# Antibody variants against co-chaperonin GroES

The starting design is an antibody Fv that finds no well-defined position on its target, the bacterial co-chaperonin GroES. All structures and binding effects here are computed, and none has been tested experimentally.

Target sequence: MAVKLQPLADWVVAEQEEAITKTASGIYLPDKAAEKPKVAKVLATGPGKVGDDNERIPVSVKVGDRIVYKSYSTTELKIDGTEYILVKEEDILATVK

Starting design: VH: EVQLVQSGAEVKKPGSSVKVSCKASGYTSTIAYVSWVRQAPGQGLEWMGEIGTPKGTTYYAQKFQGRVTITADESTSTAYMELSSLRSEDTAVYYCAREDYGILEGLYWGQGTLVTVSS VL: NFMLTQPHSVSESPGKTVTISCTRSSGDFRSYNVQWYQQRPGSAPTTVIYQDDERPSGVPDRFSGSIDSSSNSASLTISGLKTEDEADYYCQSYANSTELMVFGGGTKLTVL

Predicted complex (target, then binder):
Amino acid sequence: MAVKLQPLADWVVAEQEEAITKTASGIYLPDKAAEKPKVAKVLATGPGKVGDDNERIPVSVKVGDRIVYKSYSTTELKIDGTEYILVKEEDILATVK
Amino acid sequence: EVQLVQSGAEVKKPGSSVKVSCKASGYTSTIAYVSWVRQAPGQGLEWMGEIGTPKGTTYYAQKFQGRVTITADESTSTAYMELSSLRSEDTAVYYCAREDYGILEGLYWGQGTLVTVSS
Amino acid sequence: NFMLTQPHSVSESPGKTVTISCTRSSGDFRSYNVQWYQQRPGSAPTTVIYQDDERPSGVPDRFSGSIDSSSNSASLTISGLKTEDEADYYCQSYANSTELMVFGGGTKLTVL
């Protein structure tokens, strides 16, 4: 049974996916892209930061999204063979559509 | 587009196991999620679990934890679902549903596999 | 853990508009993607809406999806109803935990 993680504030829990070498369009990523964009599937989102007016600012990504994120700014956690990342909303670059 | 072809119908006795296959054909990415969803006669859809490829990470619905095993063989683009300790209430149509990275238009569904559990 | 509640059945005449609701029992629906599936009798489900309001290629634009945060519900709206739209419709969303997918109970749409 996977450990239940509830992120705080604007943190997002996701499961890291393997690096992409070919998209549906057939484009291959270069071999030297050792720092390839990281992709993850969002498993949980925090409730959002409390803003200056004391109201919550919801996280802009949703559970079920696939996201591209800054790999150097994540915390990695491995539980029962499954790797999870925690990433702040500000370090999420895009959702995959 | 992607087509999913499942193995044929099966008749099983209580206490046995069943393994259903789901083969993808057509162009697919190297990253895909395959869910298994069942539907008992006259009932709704019930999620059983999923596997993410190529990493092989699995998630199981609590109800099926310990009885279901989901695997994948990337070389053949085939996912498998095995359900053990079968009971009569496991009689259902079992569907695979696949979502590919880069072809994000929701799930593509297999044709379903009827599994009948009877004594 | 949460539930998605749909009406058991809805009916409407050809050419009219129907809305099928999907209410989430806990967790703000704005934080979770919603999908909608159509299942005709004897057939596998097919996706008609993903990511709340996106249509797959080949799904007519008379199908639309929306979220209402005040009622914590999602809706599938079908305008210009055709007899071929008669089917069961399921909403689906995600848990914020290890049980990733949850389906609604389904709604039988009758086109009379």

Antibody residues are marked heavy or light and numbered sequentially along each chain. Each round alters the parent sequence, the best design so far.

## Round 1: heavy glutamate 50 to leucine, light tyrosine 32 to phenylalanine

Under these changes, the interface is predicted to weaken. Both remove polar groups, but neither design has a reliable placement, so contacts cannot explain the result.

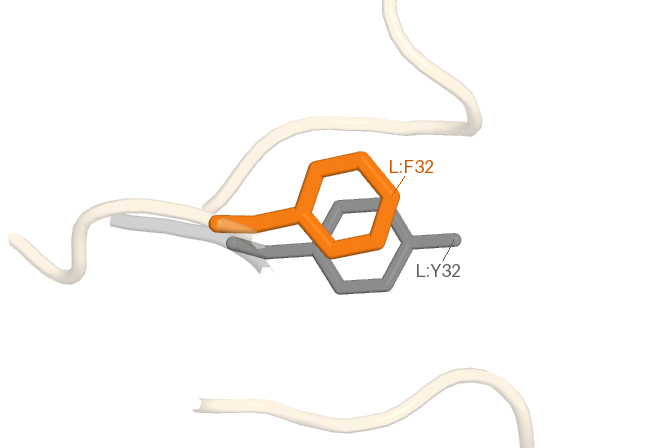
Light tyrosine 32 to phenylalanine, parent overlaid on the new pose, with the old side chain gray, the new orange and no target residue (otherwise blue) in range. Only one of the repeated predictions is pictured each time, with dashes for its possible hydrogen bonds; the description keeps to bonds found in a majority of the models.

## Round 2: heavy tyrosine 101 to leucine, light serine 97 to valine

Predicted binding is essentially unaffected. Heavy Leu101 rests against target Val39, Arg66 and Val96, while light Val97 only grazes target Val3. These contacts bring no net advantage, and the parent stays.

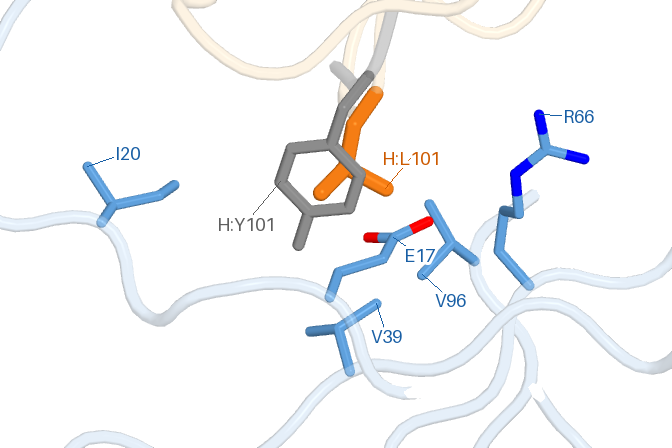
Heavy tyrosine 101 to leucine, with target Val39, Arg66 and Val96.

## Round 3: heavy isoleucine 31 to lysine, heavy tyrosine 33 to tryptophan

The predicted effect is weaker binding. CDR-H1 gains charge and bulk, but with no dependable pose the cause remains open.

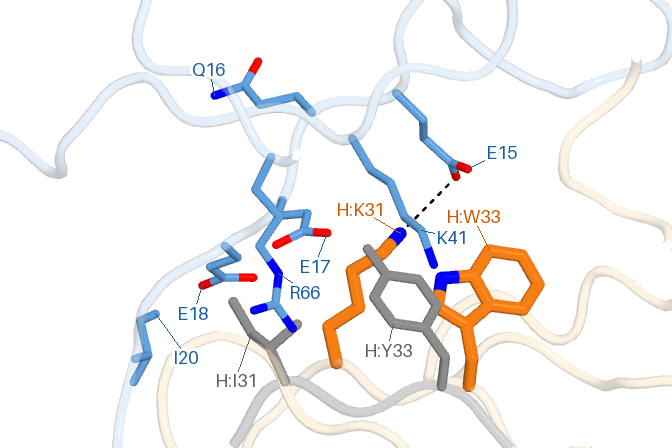
Heavy isoleucine 31 to lysine and tyrosine 33 to tryptophan, with target Glu15, Glu17 and Lys41.

## Round 4: heavy tyrosine 101 to leucine, light threonine 98 to asparagine

The modeled complex appears about as stable as the parent's. Heavy Leu101 again meets target Val39, Arg66 and Val96, plus Ile20, while light Asn98 brushes target Ala2 and Val3. Neither change is kept.

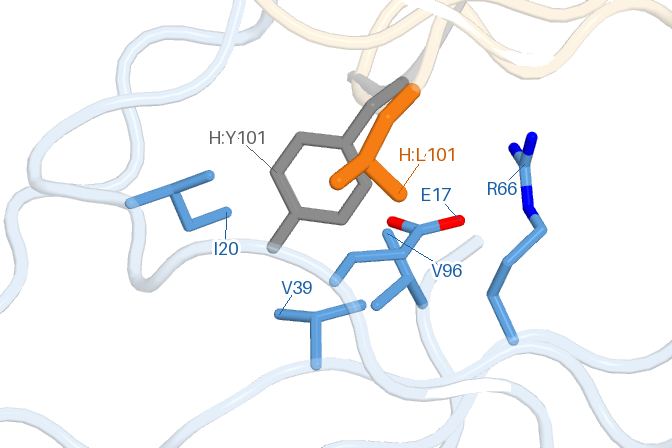
Heavy tyrosine 101 to leucine, with target Ile20, Val39, Arg66 and Val96.

## Round 5: light serine 97 to methionine

This variant is predicted to associate more readily, and becomes the parent sequence. In a now defined pose, light Met97 nestles among target Lys4, Leu5, Val13, Leu43, Ala44 and Tyr84, with a backbone hydrogen bond to Leu43. Its long, flexible side chain probably fills a largely nonpolar hollow that serine and valine are too short to occupy.

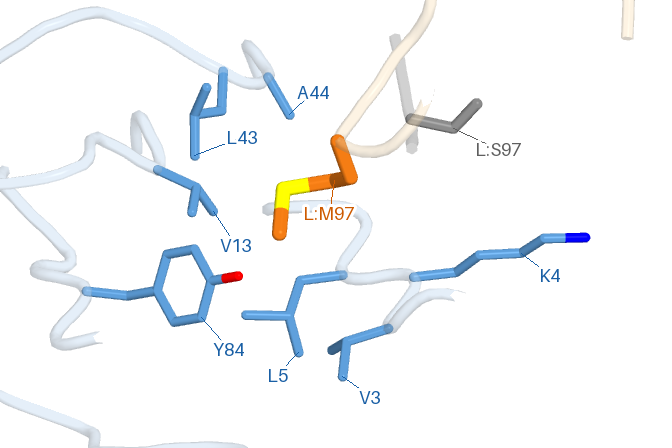
Light serine 97 to methionine, with target Leu5, Val13, Leu43 and Tyr84.

## Round 6: heavy isoleucine 31 to leucine, light tyrosine 94 to asparagine

The interface is expected to become much weaker. In the parent, heavy Ile31 touches target Glu17, and light Tyr94 covers target Val63 and Gly64; the variant has no settled placement. Losing the ring's broad surface is a plausible cause, though neither change is tested alone.

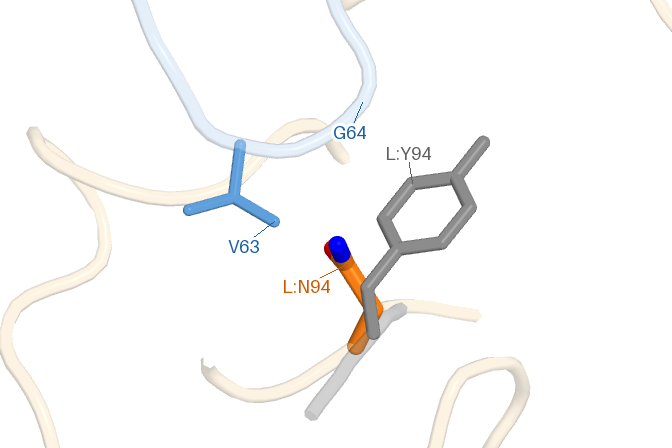
Light tyrosine 94 to asparagine, with target Val63 and Gly64.

## Round 7: heavy lysine 55 to arginine

Computed binding is about the same, so lysine stays. Both residues hydrogen-bond to the backbone of target Gln16. Arginine adds a salt bridge to target Glu83, perhaps offset by heavy Glu99 losing its packing against target Arg66.

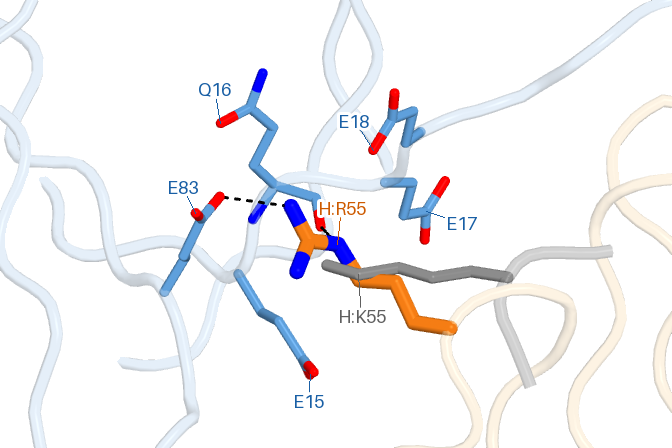
Heavy lysine 55 to arginine, with target Gln16 and Glu83.

## Round 8: heavy isoleucine 31 to leucine, light methionine 101 to arginine

The predicted effect is stronger binding, and both changes carry forward. Neither new residue touches the target consistently, and heavy position 31 gives up target Glu17.

The benefit may be indirect, through CDR-H3. Heavy Asp100 and Gly102 gain backbone hydrogen bonds to target Arg66 and Glu17, respectively, while heavy Tyr101 trades target Val39 and Val96 for Glu17.

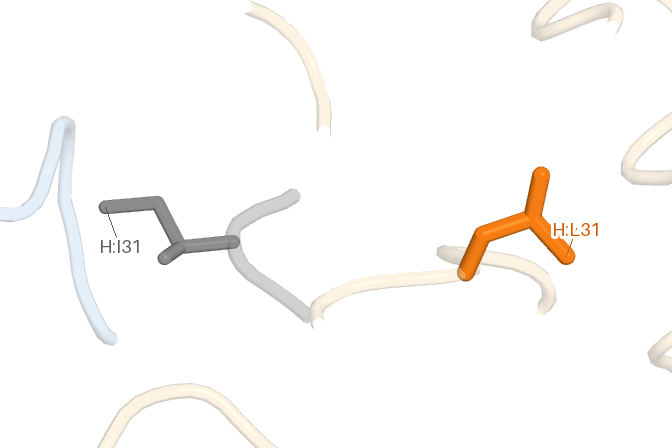
Heavy isoleucine 31 to leucine, parent overlaid on the new pose, with no target residue in range.

## Round 9: heavy threonine 57 to valine, heavy tyrosine 59 to proline

The modeled complex appears less stable. Heavy position 57 remains marginal, but proline cannot make heavy Tyr59's hydrogen bond to target Glu15 and may distort the backbone. The pose shifts, losing both backbone bonds from round 8 and heavy Glu99's salt bridge to target Arg66.

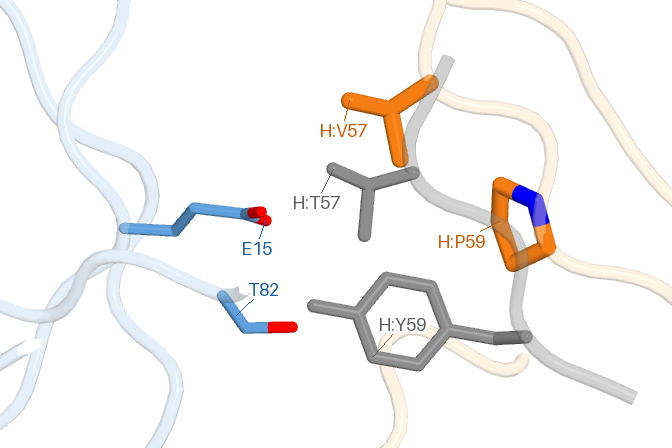
Heavy threonine 57 to valine and tyrosine 59 to proline, with target Glu15 and Thr82.

## Round 10: heavy tyrosine 33 to arginine, heavy glycine 102 to tryptophan, light glutamate 99 to glycine

This variant is expected to associate more readily, and becomes the parent sequence. Heavy Tyr33 hydrogen-bonds to target Glu17, whereas arginine forms salt bridges with both Glu15 and Glu17, despite lying near the target's positive Lys41 and Arg66.

Heavy Trp102 exchanges glycine's backbone bond to target Glu17 for a nonpolar patch of Ala19, Leu29, Val39 and Val96. Light Gly99 merely skims target Leu43. Charge pairing and burial plausibly outweigh the salt bridges lost by heavy Glu50 and Glu99, but no single change can take the credit.

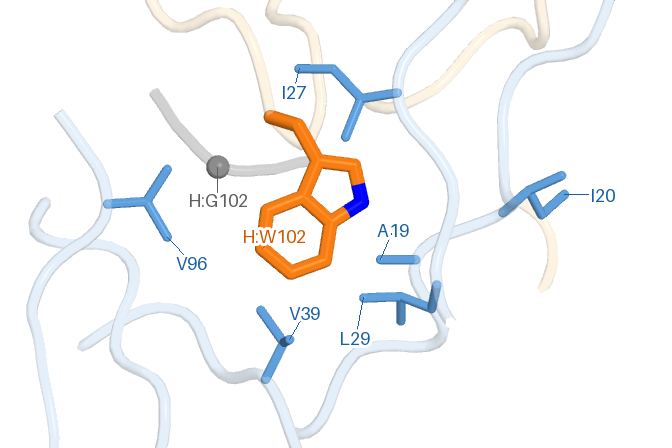
Heavy glycine 102 to tryptophan, parent overlaid on the new pose, with target Ala19, Leu29, Val39 and Val96.

## Round 11: heavy lysine 55 to alanine, heavy tyrosine 101 to leucine, light asparagine 33 to serine

The interface is predicted to weaken sharply. Heavy Ala55 loses lysine's contacts with target Glu17, Glu18 and Glu83, including the Glu83 salt bridge. Heavy Leu101 moves onto target Val39, Arg66 and Val96, possibly crowding heavy Trp102, which loses target Ala19 and Val39. Light Ser33 keeps asparagine's hydrogen bonds but no longer touches target Lys62.

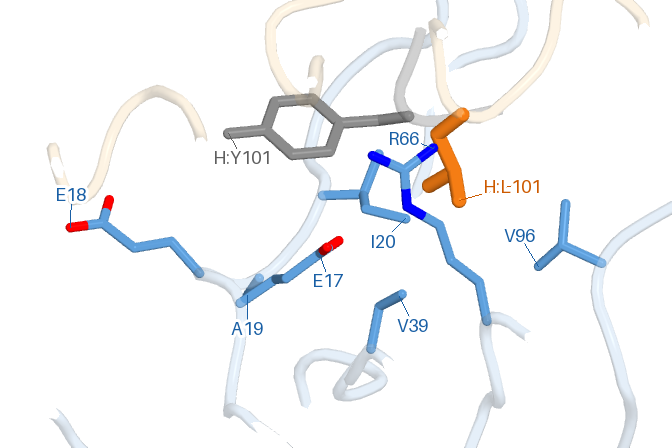
Heavy tyrosine 101 to leucine, with target Ala19, Ile20, Val39 and Arg66.

## Round 12: heavy tryptophan 102 to glycine, light serine 31 to asparagine, light asparagine 33 to proline

Predicted binding is far worse, and the placement becomes uncertain. Glycine removes the ring covering the target's nonpolar patch. Light Ser31 and Asn33 both bond to the backbone of target Val63, a pairing that proline, lacking an amide hydrogen, could disrupt.

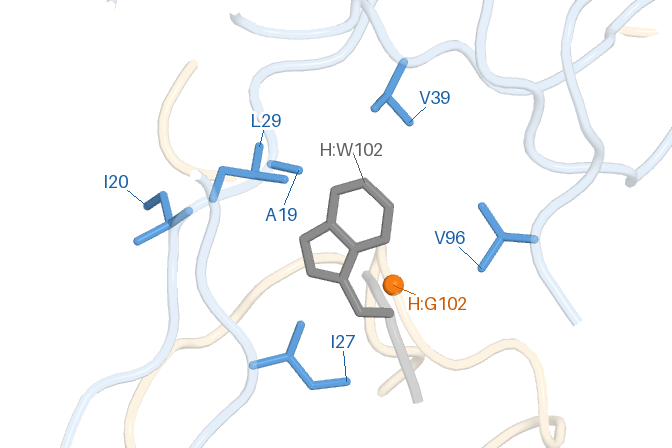
Heavy tryptophan 102 to glycine, overlaid on the parent's pose, with target Ala19, Leu29, Val39 and Val96.

## Round 13: heavy threonine 30 to serine, heavy tyrosine 101 to arginine, light glutamate 54 to glutamine

The predicted effect is much weaker binding. Heavy Ser30 loses target Ile20, and heavy Arg101 gives up tyrosine's packing against target Ala19 and Ile20 and its backbone bond to Arg66. Neutral light Gln54 forfeits the salt bridge to target Lys97. Any of these losses could contribute.

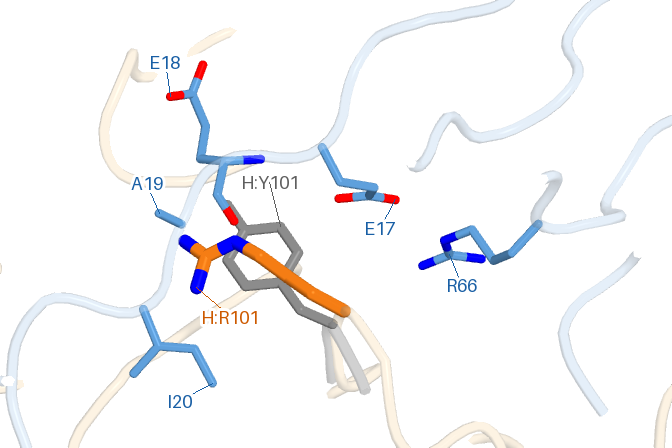
Heavy tyrosine 101 to arginine, with target Ala19, Ile20 and Arg66.

## Round 14: heavy tyrosine 27 to aspartate, heavy threonine 30 to methionine

The modeled complex appears about as stable, and the parent stays. Heavy Asp27 loses tyrosine's contact with target Lys22, but the longer heavy Met30 reaches both Ile20 and Lys22, which may compensate.

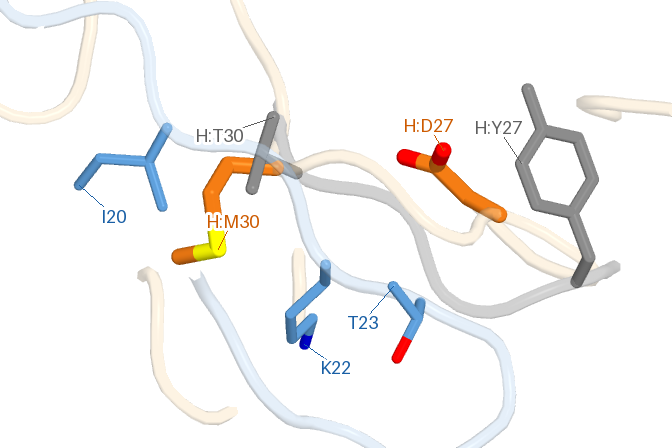
Heavy tyrosine 27 to aspartate and threonine 30 to methionine, with target Ile20 and Lys22.

## Round 15: light arginine 30 to glutamate, light asparagine 33 to valine

This variant is predicted to associate less readily. Light Glu30 gains a backbone hydrogen bond to target Lys62. Light Val33 retains the backbone pairing with target Val63 but replaces a hydrogen bond to Asp65 with nonpolar contact, probably a poor exchange beside a carboxylate.

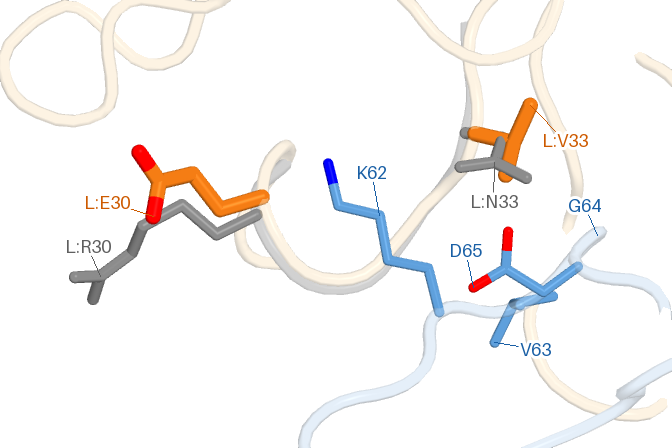
Light arginine 30 to glutamate and asparagine 33 to valine, with target Lys62 through Asp65.

## Round 16: heavy proline 54 to arginine, heavy threonine 57 to tryptophan, light asparagine 96 to leucine

The computed interface becomes much weaker. Heavy Arg54 gains a salt bridge to target Glu18 but loses Ile20, and heavy Trp57 adds contact with target Glu83. Light Leu96 swaps a hydrogen bond to target Gln6 for contact with Ala44. The added bulk may unsettle CDR-H3, since heavy Tyr101 and Trp102 both leave target Ala19.

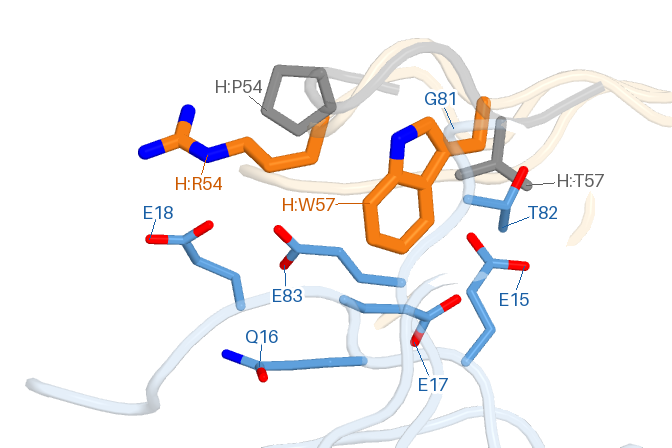
Heavy proline 54 to arginine and threonine 57 to tryptophan, with target Glu15, Glu18 and Glu83.

## Round 17: heavy aspartate 100 to tryptophan, light tyrosine 32 to valine, light methionine 97 to tyrosine

Modeled binding is far worse. Heavy Trp100 loses aspartate's salt bridge to target Lys22 and backbone bond to Arg66, while light Val32 still touches target Val63. Light Tyr97 reaches only target Leu5 and Gln6, suggesting that its rigid ring fits methionine's hollow poorly.

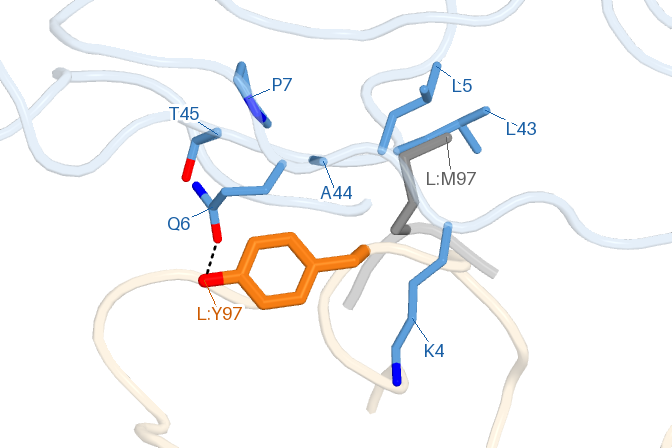
Light methionine 97 to tyrosine, with target Leu5, Gln6 and Leu43.

## The resulting design

The round 10 variant ranks best, with predicted binding far better than the start's. It carries heavy Leu31, Arg33 and Trp102 with light Met97, Gly99 and Arg101.

Final design: VH: EVQLVQSGAEVKKPGSSVKVSCKASGYTSTLARVSWVRQAPGQGLEWMGEIGTPKGTTYYAQKFQGRVTITADESTSTAYMELSSLRSEDTAVYYCAREDYWILEGLYWGQGTLVTVSS VL: NFMLTQPHSVSESPGKTVTISCTRSSGDFRSYNVQWYQQRPGSAPTTVIYQDDERPSGVPDRFSGSIDSSSNSASLTISGLKTEDEADYYCQSYANMTGLRVFGGGTKLTVL

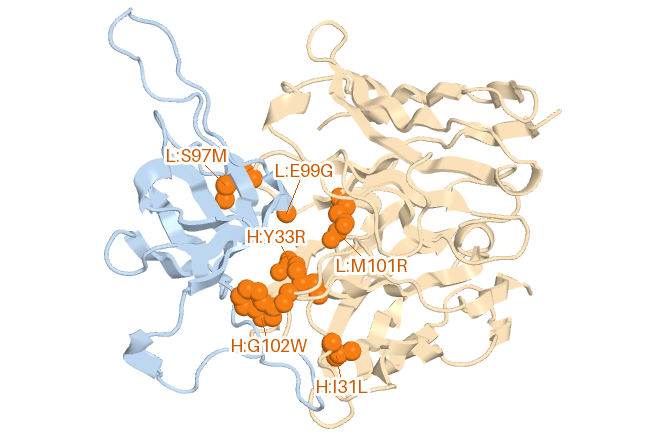
The final complex, target pale blue and antibody pale orange, with side chains that differ from the start as orange spheres.

## What GroES wants from a binder

The predictions favor two nonpolar anchors: flexible light Met97 beside target Val13 and Leu43, and aromatic heavy Trp102 over target Leu29 and Val39. Only the methionine's benefit is isolated; the other preferences are inferred from combined changes.

Around these, the models favor positive heavy residues 33 and 55 facing the target's glutamates, and acidic heavy 100 and light 54 facing target Lys22 and Lys97. They also favor hydrogen-bonding side chains at heavy 59 and light 33 and 96, and tyrosines at heavy 101 and light 94.

The changes they argue against are shrinking the anchors, stripping those polar partners, adding bulk at heavy 54 and 57, and placing proline at heavy 59 or light 33.